The target surface covered by this antibody Fv belongs to a DUF3307 domain-containing protein. It is mostly helical, with a few loop residues, and mixes basic, polar and hydrophobic side chains. Nothing here is measured: every structure and every effect on binding is a computed prediction.

Target sequence: MSNFDILLLAHLVGDYLFQTNWMAVNKVRQWLPLITHSMVYTLTVWVISFLGFHGLPWRACILIFICHIFLDRRNFVFFWSKHVMGLKNGEPSWLHTIADQTFHIIVLALALLV

Starting Fv: VH: QVQLVQSGAEVKKPGASVKVSCKASGYTFTNSIINWMRQAPGQGLEWMGWIIPNSGSTTYADKFQGRVTFTLDTSISTAYMELSRLRSDDTAVYYCARLPIGRHYYYLAFDIWGQGTLVTVSS VL: DVVMTQSPLSLPVTLGQPASISCRSSQSPPLPPDSLLLHWYLQKPGQSPQLLIYLLDDRASGVPDRFSGSGSGTDFTLKISRVEAEDVGVYYCMQALDEIDTFGQGTKLEIK

Numbering is sequential along each chain, with no antibody scheme applied. Binder residues are marked VH or VL, and unmarked residues belong to the target. Each mutant is made from, and compared with, the parent sequence, meaning the best design so far.

## VL I100Q

What happens when VL I100Q puts a polar amide in place of a hydrophobic side chain in CDR-L3?

Prediction: Modelled binding is essentially unchanged, and the parent sequence stays. Isoleucine only grazes target R29, as does glutamine, so this side chain probably contributes little in either form.

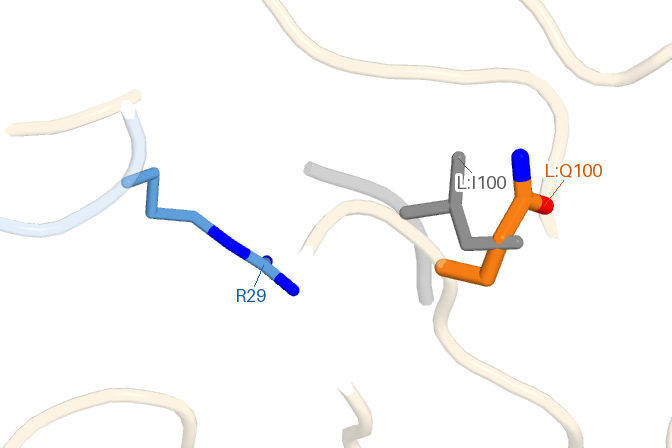
VL I100Q beside target R29, with the old side chain gray, the new one orange and target residues blue. Only one of the repeated predictions is pictured each time, with dashes for its possible hydrogen bonds; some don't hold up in repeat predictions, and the text doesn't count them.

## VH N54V

How does the interface respond to VH N54V, which makes a polar CDR-H2 position hydrophobic?

Prediction: The mutant scores about level with the parent sequence and is not kept. Asparagine rests against target V25 and hydrogen-bonds to N26. Valine gives up that bond but touches both V25 and W22, while neighbouring VH S55 also reaches W22. The added packing may offset the lost bond.

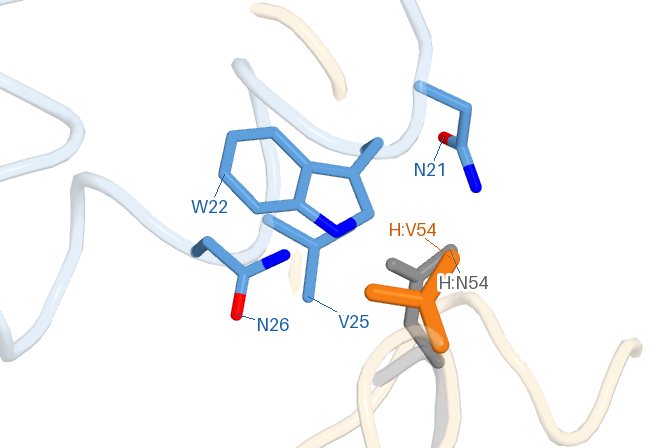
VH N54V with target N21, W22, V25 and N26.

## VH N54P

What does proline do at the same position, in VH N54P?

Prediction: The modelled interaction gets weaker, so asparagine stays. Like valine, proline keeps the contact with target V25 and loses the hydrogen bond to N26, but it picks up nothing from W22. The loss seems to go uncompensated this time.

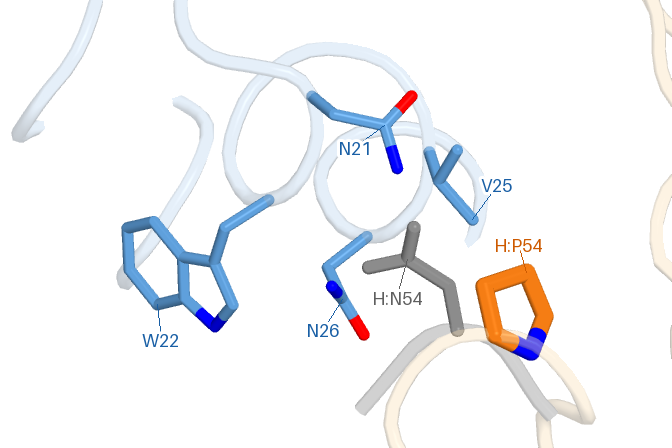
VH N54P near target N21, W22, V25 and N26.

## VL D98Y

VL D98Y exchanges a short, acidic CDR-L3 side chain for a large aromatic one. How does the mutant compare?

Prediction: Computed binding is improved, and this mutant becomes the parent sequence. Aspartate has no lasting contact with the target. Tyrosine lies against V28, R29, Q30, W31 and R73, hydrogen-bonds to the backbone of K27 and Q30, and forms a backbone hydrogen bond with R29.

Around it, VH L99 now touches R29, and a backbone bond to that arginine passes from VL E99 to VL L97. The likely benefit is that tyrosine fills an unused site, offering both a broad ring for packing and a hydroxyl for polar partners.

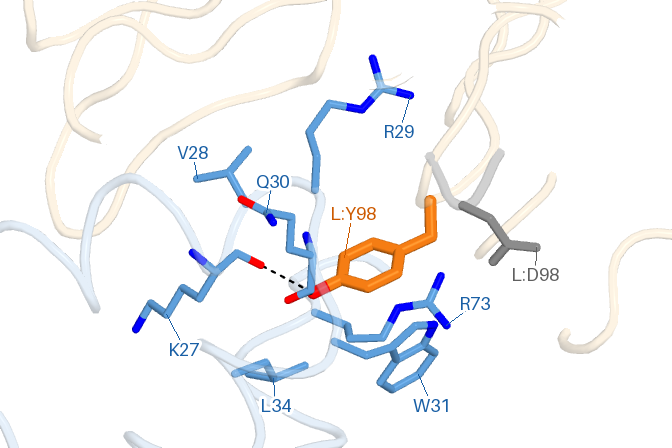
VL D98Y among target K27, V28, R29, Q30, W31, L34 and R73.

## VL L37N

What follows when VL L37N swaps a CDR-L1 leucine for a polar residue of similar size?

Prediction: The mutant scores above the parent sequence, and the mutation is carried forward alongside VL D98Y. Leucine merely leans on target N75, whereas asparagine hydrogen-bonds to it. Pairing amide with amide plausibly satisfies a polar group that a hydrocarbon can only cover.

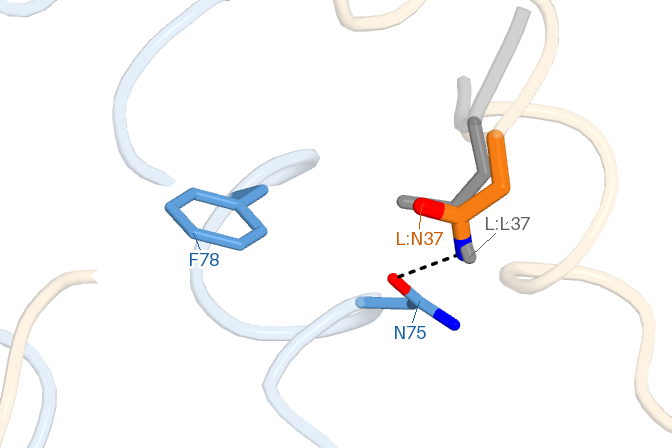
VL L37N with target N75 and F78.

## VH S57Y

VH S57Y keeps a hydroxyl in CDR-H2 but mounts it on an aromatic ring. What is the effect?

Prediction: Modelled binding is greatly reduced, and serine is retained. In the current parent sequence, serine hydrogen-bonds to target Q30. Tyrosine sits against Q30 without that bond, and VH H104 loses its packing with Y16. The longer side chain probably carries its hydroxyl out of position.

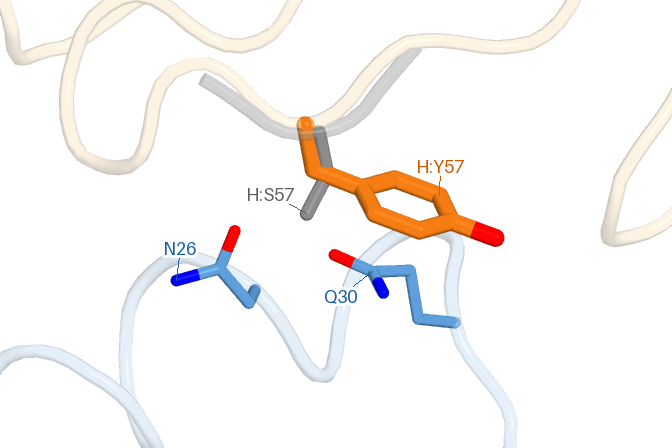
VH S57Y beside target N26 and Q30.

## VH Y106W

How does the design fare when VH Y106W enlarges an aromatic residue in CDR-H3?

Prediction: It scores far below the parent sequence and is set aside. Tyrosine contacts target V28 and R74 and hydrogen-bonds to the D72 backbone. Tryptophan keeps R74, reaches F78, H96, T97 and D100, and bonds to T97, but lets go of V28 and D72.

Although VL gains some contacts elsewhere, packing is lost between VH H104 and T97, VH Y105 and S93, and VL L36 and K82. The larger ring may displace its neighbours, so touching more of the target need not mean a better fit.

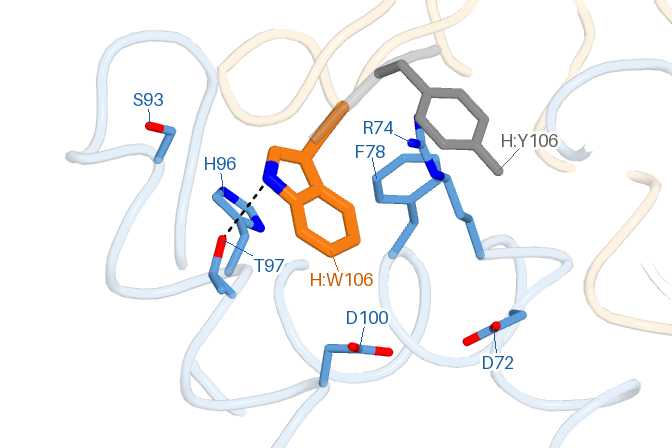
VH Y106W among target D72, R74, F78, S93, H96, T97 and D100.

## VL R59T

What comes of VL R59T, which shortens a CDR-L2 side chain and removes its positive charge?

Prediction: Computed binding stays about the same, and the mutation is not adopted. The backbone hydrogen bond with target N89 survives the swap. Threonine adds another bond to N89, while VH R103 loses contact with A24. These changes may cancel, or the side chain may simply matter little.

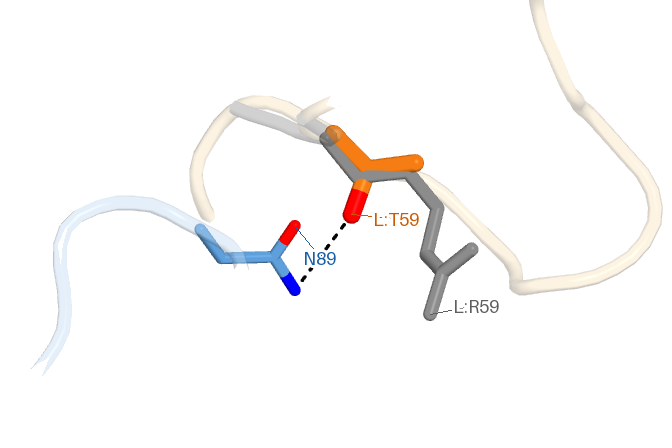
VL R59T next to target N89.

## VH S57I

Back in CDR-H2, how does the branched, nonpolar side chain of VH S57I behave?

Prediction: The modelled interaction gets much weaker, leaving the parent sequence in place. Isoleucine touches target Q30 but cannot supply serine's hydrogen bond. VH I52 also loses its packing with Q30, and VH N54 its bond to N26, which suggests that the disturbance spreads along the loop.

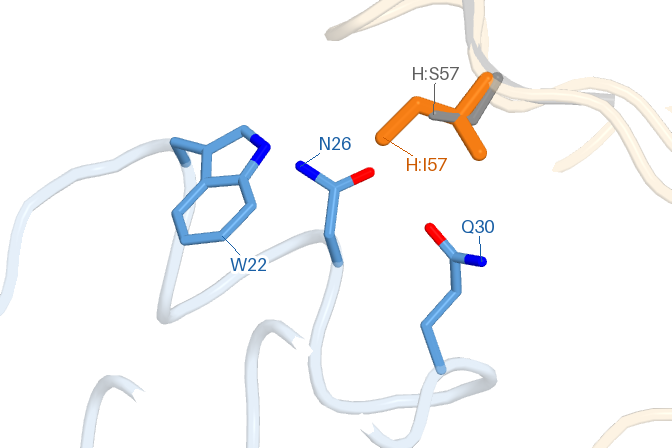
VH S57I with target W22, N26 and Q30.

## VH S57D

Where does VH S57D, with a short, negatively charged side chain, place the design?

Prediction: Far below the parent sequence, so serine remains. Aspartate only brushes target W22, N26 and Q30, and the hydrogen bond to Q30 is absent. CDR-H3 contacts shift too, with VH R103 losing its bond to the Q19 backbone. Aromatic, aliphatic and acidic replacements all lose the Q30 bond, pointing to a need for serine's particular size and geometry.

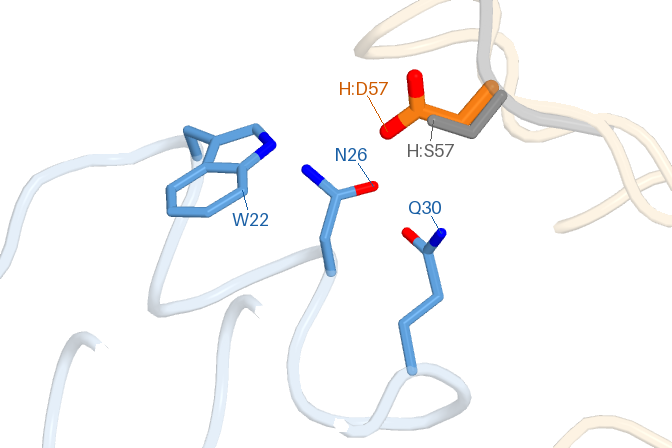
VH S57D near target W22, N26 and Q30.

## VL P33F

VL P33F replaces a CDR-L1 proline with phenylalanine. What is the result?

Prediction: The modelled interaction gets stronger, and the mutation joins VL L37N/D98Y in the parent sequence. Proline contacts target N75 and F76. Phenylalanine keeps both and extends to F70 and F79, while VL L31 gains packing with W31. An aromatic ring probably suits this cluster of target phenylalanines because it buries more of their hydrophobic surface.

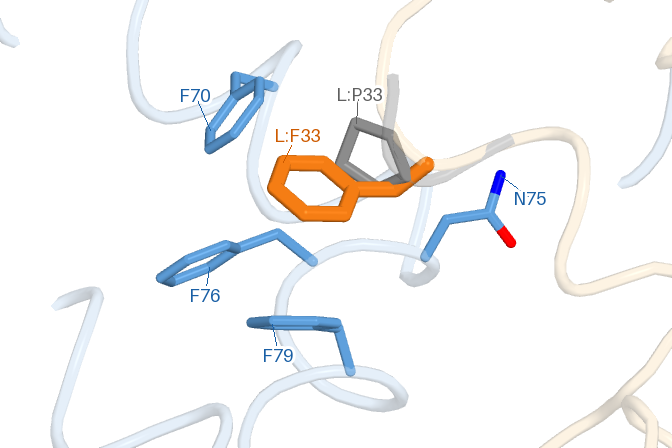
VL P33F among target F70, N75, F76 and F79.

## VL L31F

What happens when VL L31F introduces another phenylalanine nearby in CDR-L1?

Prediction: Expected binding is effectively unchanged, so leucine stays. Both side chains rest on target W31, and phenylalanine also reaches R73. The contacts do not explain why that addition brings no clear gain.

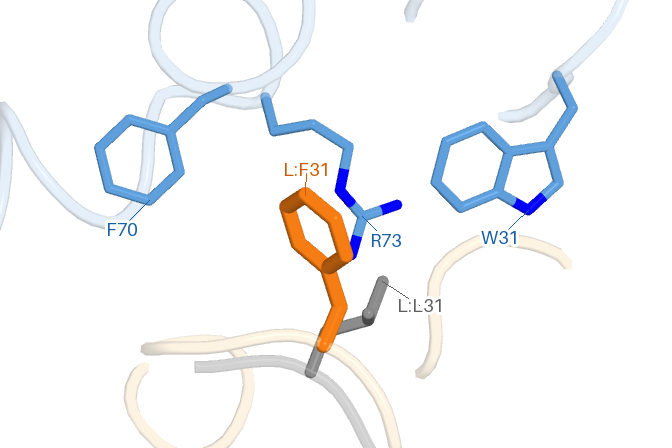
VL L31F with target W31, F70 and R73.

## VL Y54E

How does VL Y54E, which turns a framework tyrosine into an acidic residue, affect the interface?

Prediction: Computed binding is reduced, and the mutant is dropped. In the parent sequence, tyrosine hydrogen-bonds to the backbone of target N89 and G90. Glutamate touches and bonds to N89 but misses G90. New contacts elsewhere, including a bond from VH Y105 to the N89 backbone, apparently do not make up for this.

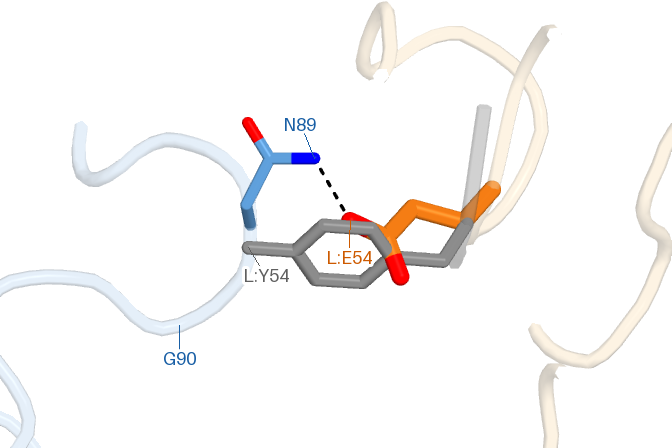
VL Y54E beside target N89 and G90.

## VL Y54N

What about a neutral amide at that position, in VL Y54N?

Prediction: This mutant also scores below the parent sequence, which keeps its tyrosine. Asparagine bonds to target N89 without reproducing tyrosine's hold on the N89 and G90 backbone. Since neutral and acidic replacements both fall short, lost reach or ring shape is a likelier cause than charge.

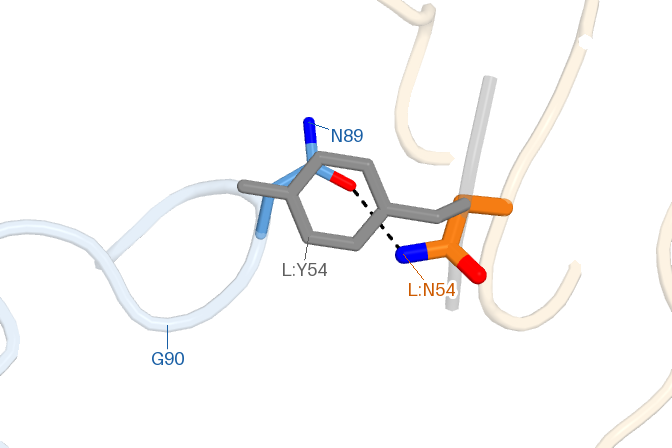
VL Y54N beside target N89 and G90.

## What this target wants

The best design carries VL P33F/L37N/D98Y, with VH unchanged. It scores far above the starting Fv, and its interface is predicted with confidence.

Final Fv: VH: QVQLVQSGAEVKKPGASVKVSCKASGYTFTNSIINWMRQAPGQGLEWMGWIIPNSGSTTYADKFQGRVTFTLDTSISTAYMELSRLRSDDTAVYYCARLPIGRHYYYLAFDIWGQGTLVTVSS VL: DVVMTQSPLSLPVTLGQPASISCRSSQSPPLPFDSLNLHWYLQKPGQSPQLLIYLLDDRASGVPDRFSGSGSGTDFTLKISRVEAEDVGVYYCMQALYEIDTFGQGTKLEIK

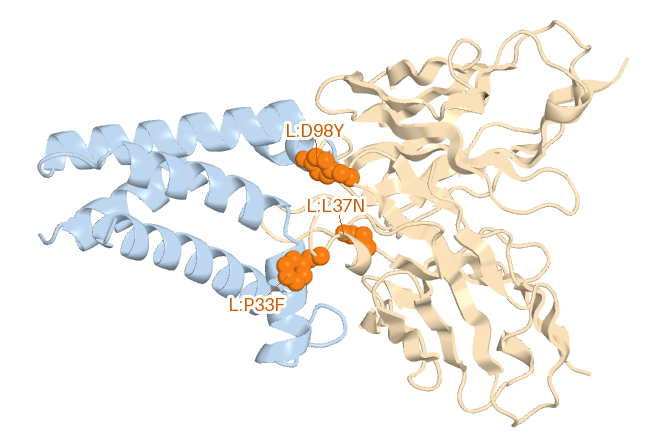
The whole final complex, with the target pale blue, the binder pale orange and the side chains of VL P33F/L37N/D98Y as orange spheres.

The predictions favor side chains matched to their local surface: tyrosine at VL 98 against the target stretch from K27 to W31, phenylalanine at VL 33 among F70, F76 and F79, and asparagine at VL 37 as a polar partner for N75. They also favor keeping VH S57 for Q30, VH Y106 for V28, R74 and the D72 backbone, and VL Y54 for the backbone of N89 and G90.

In the model, acidic residues meet the target's basic ones, VL D34 with R73, VL D57 and VL D58 with K82, and VL D101 with R29, though no mutant tests these salt bridges. There is some latitude at VL 31, VL 59 and VL 100, and VH 54 accepts valine.

The predictions argue against proline at VH 54, tryptophan at VH 106, shorter polar residues at VL 54, and bulky or acidic residues at VH 57. Added bulk appears to help where it fills an unused site or meets an aromatic cluster, and is best avoided where it costs a well-placed hydrogen bond.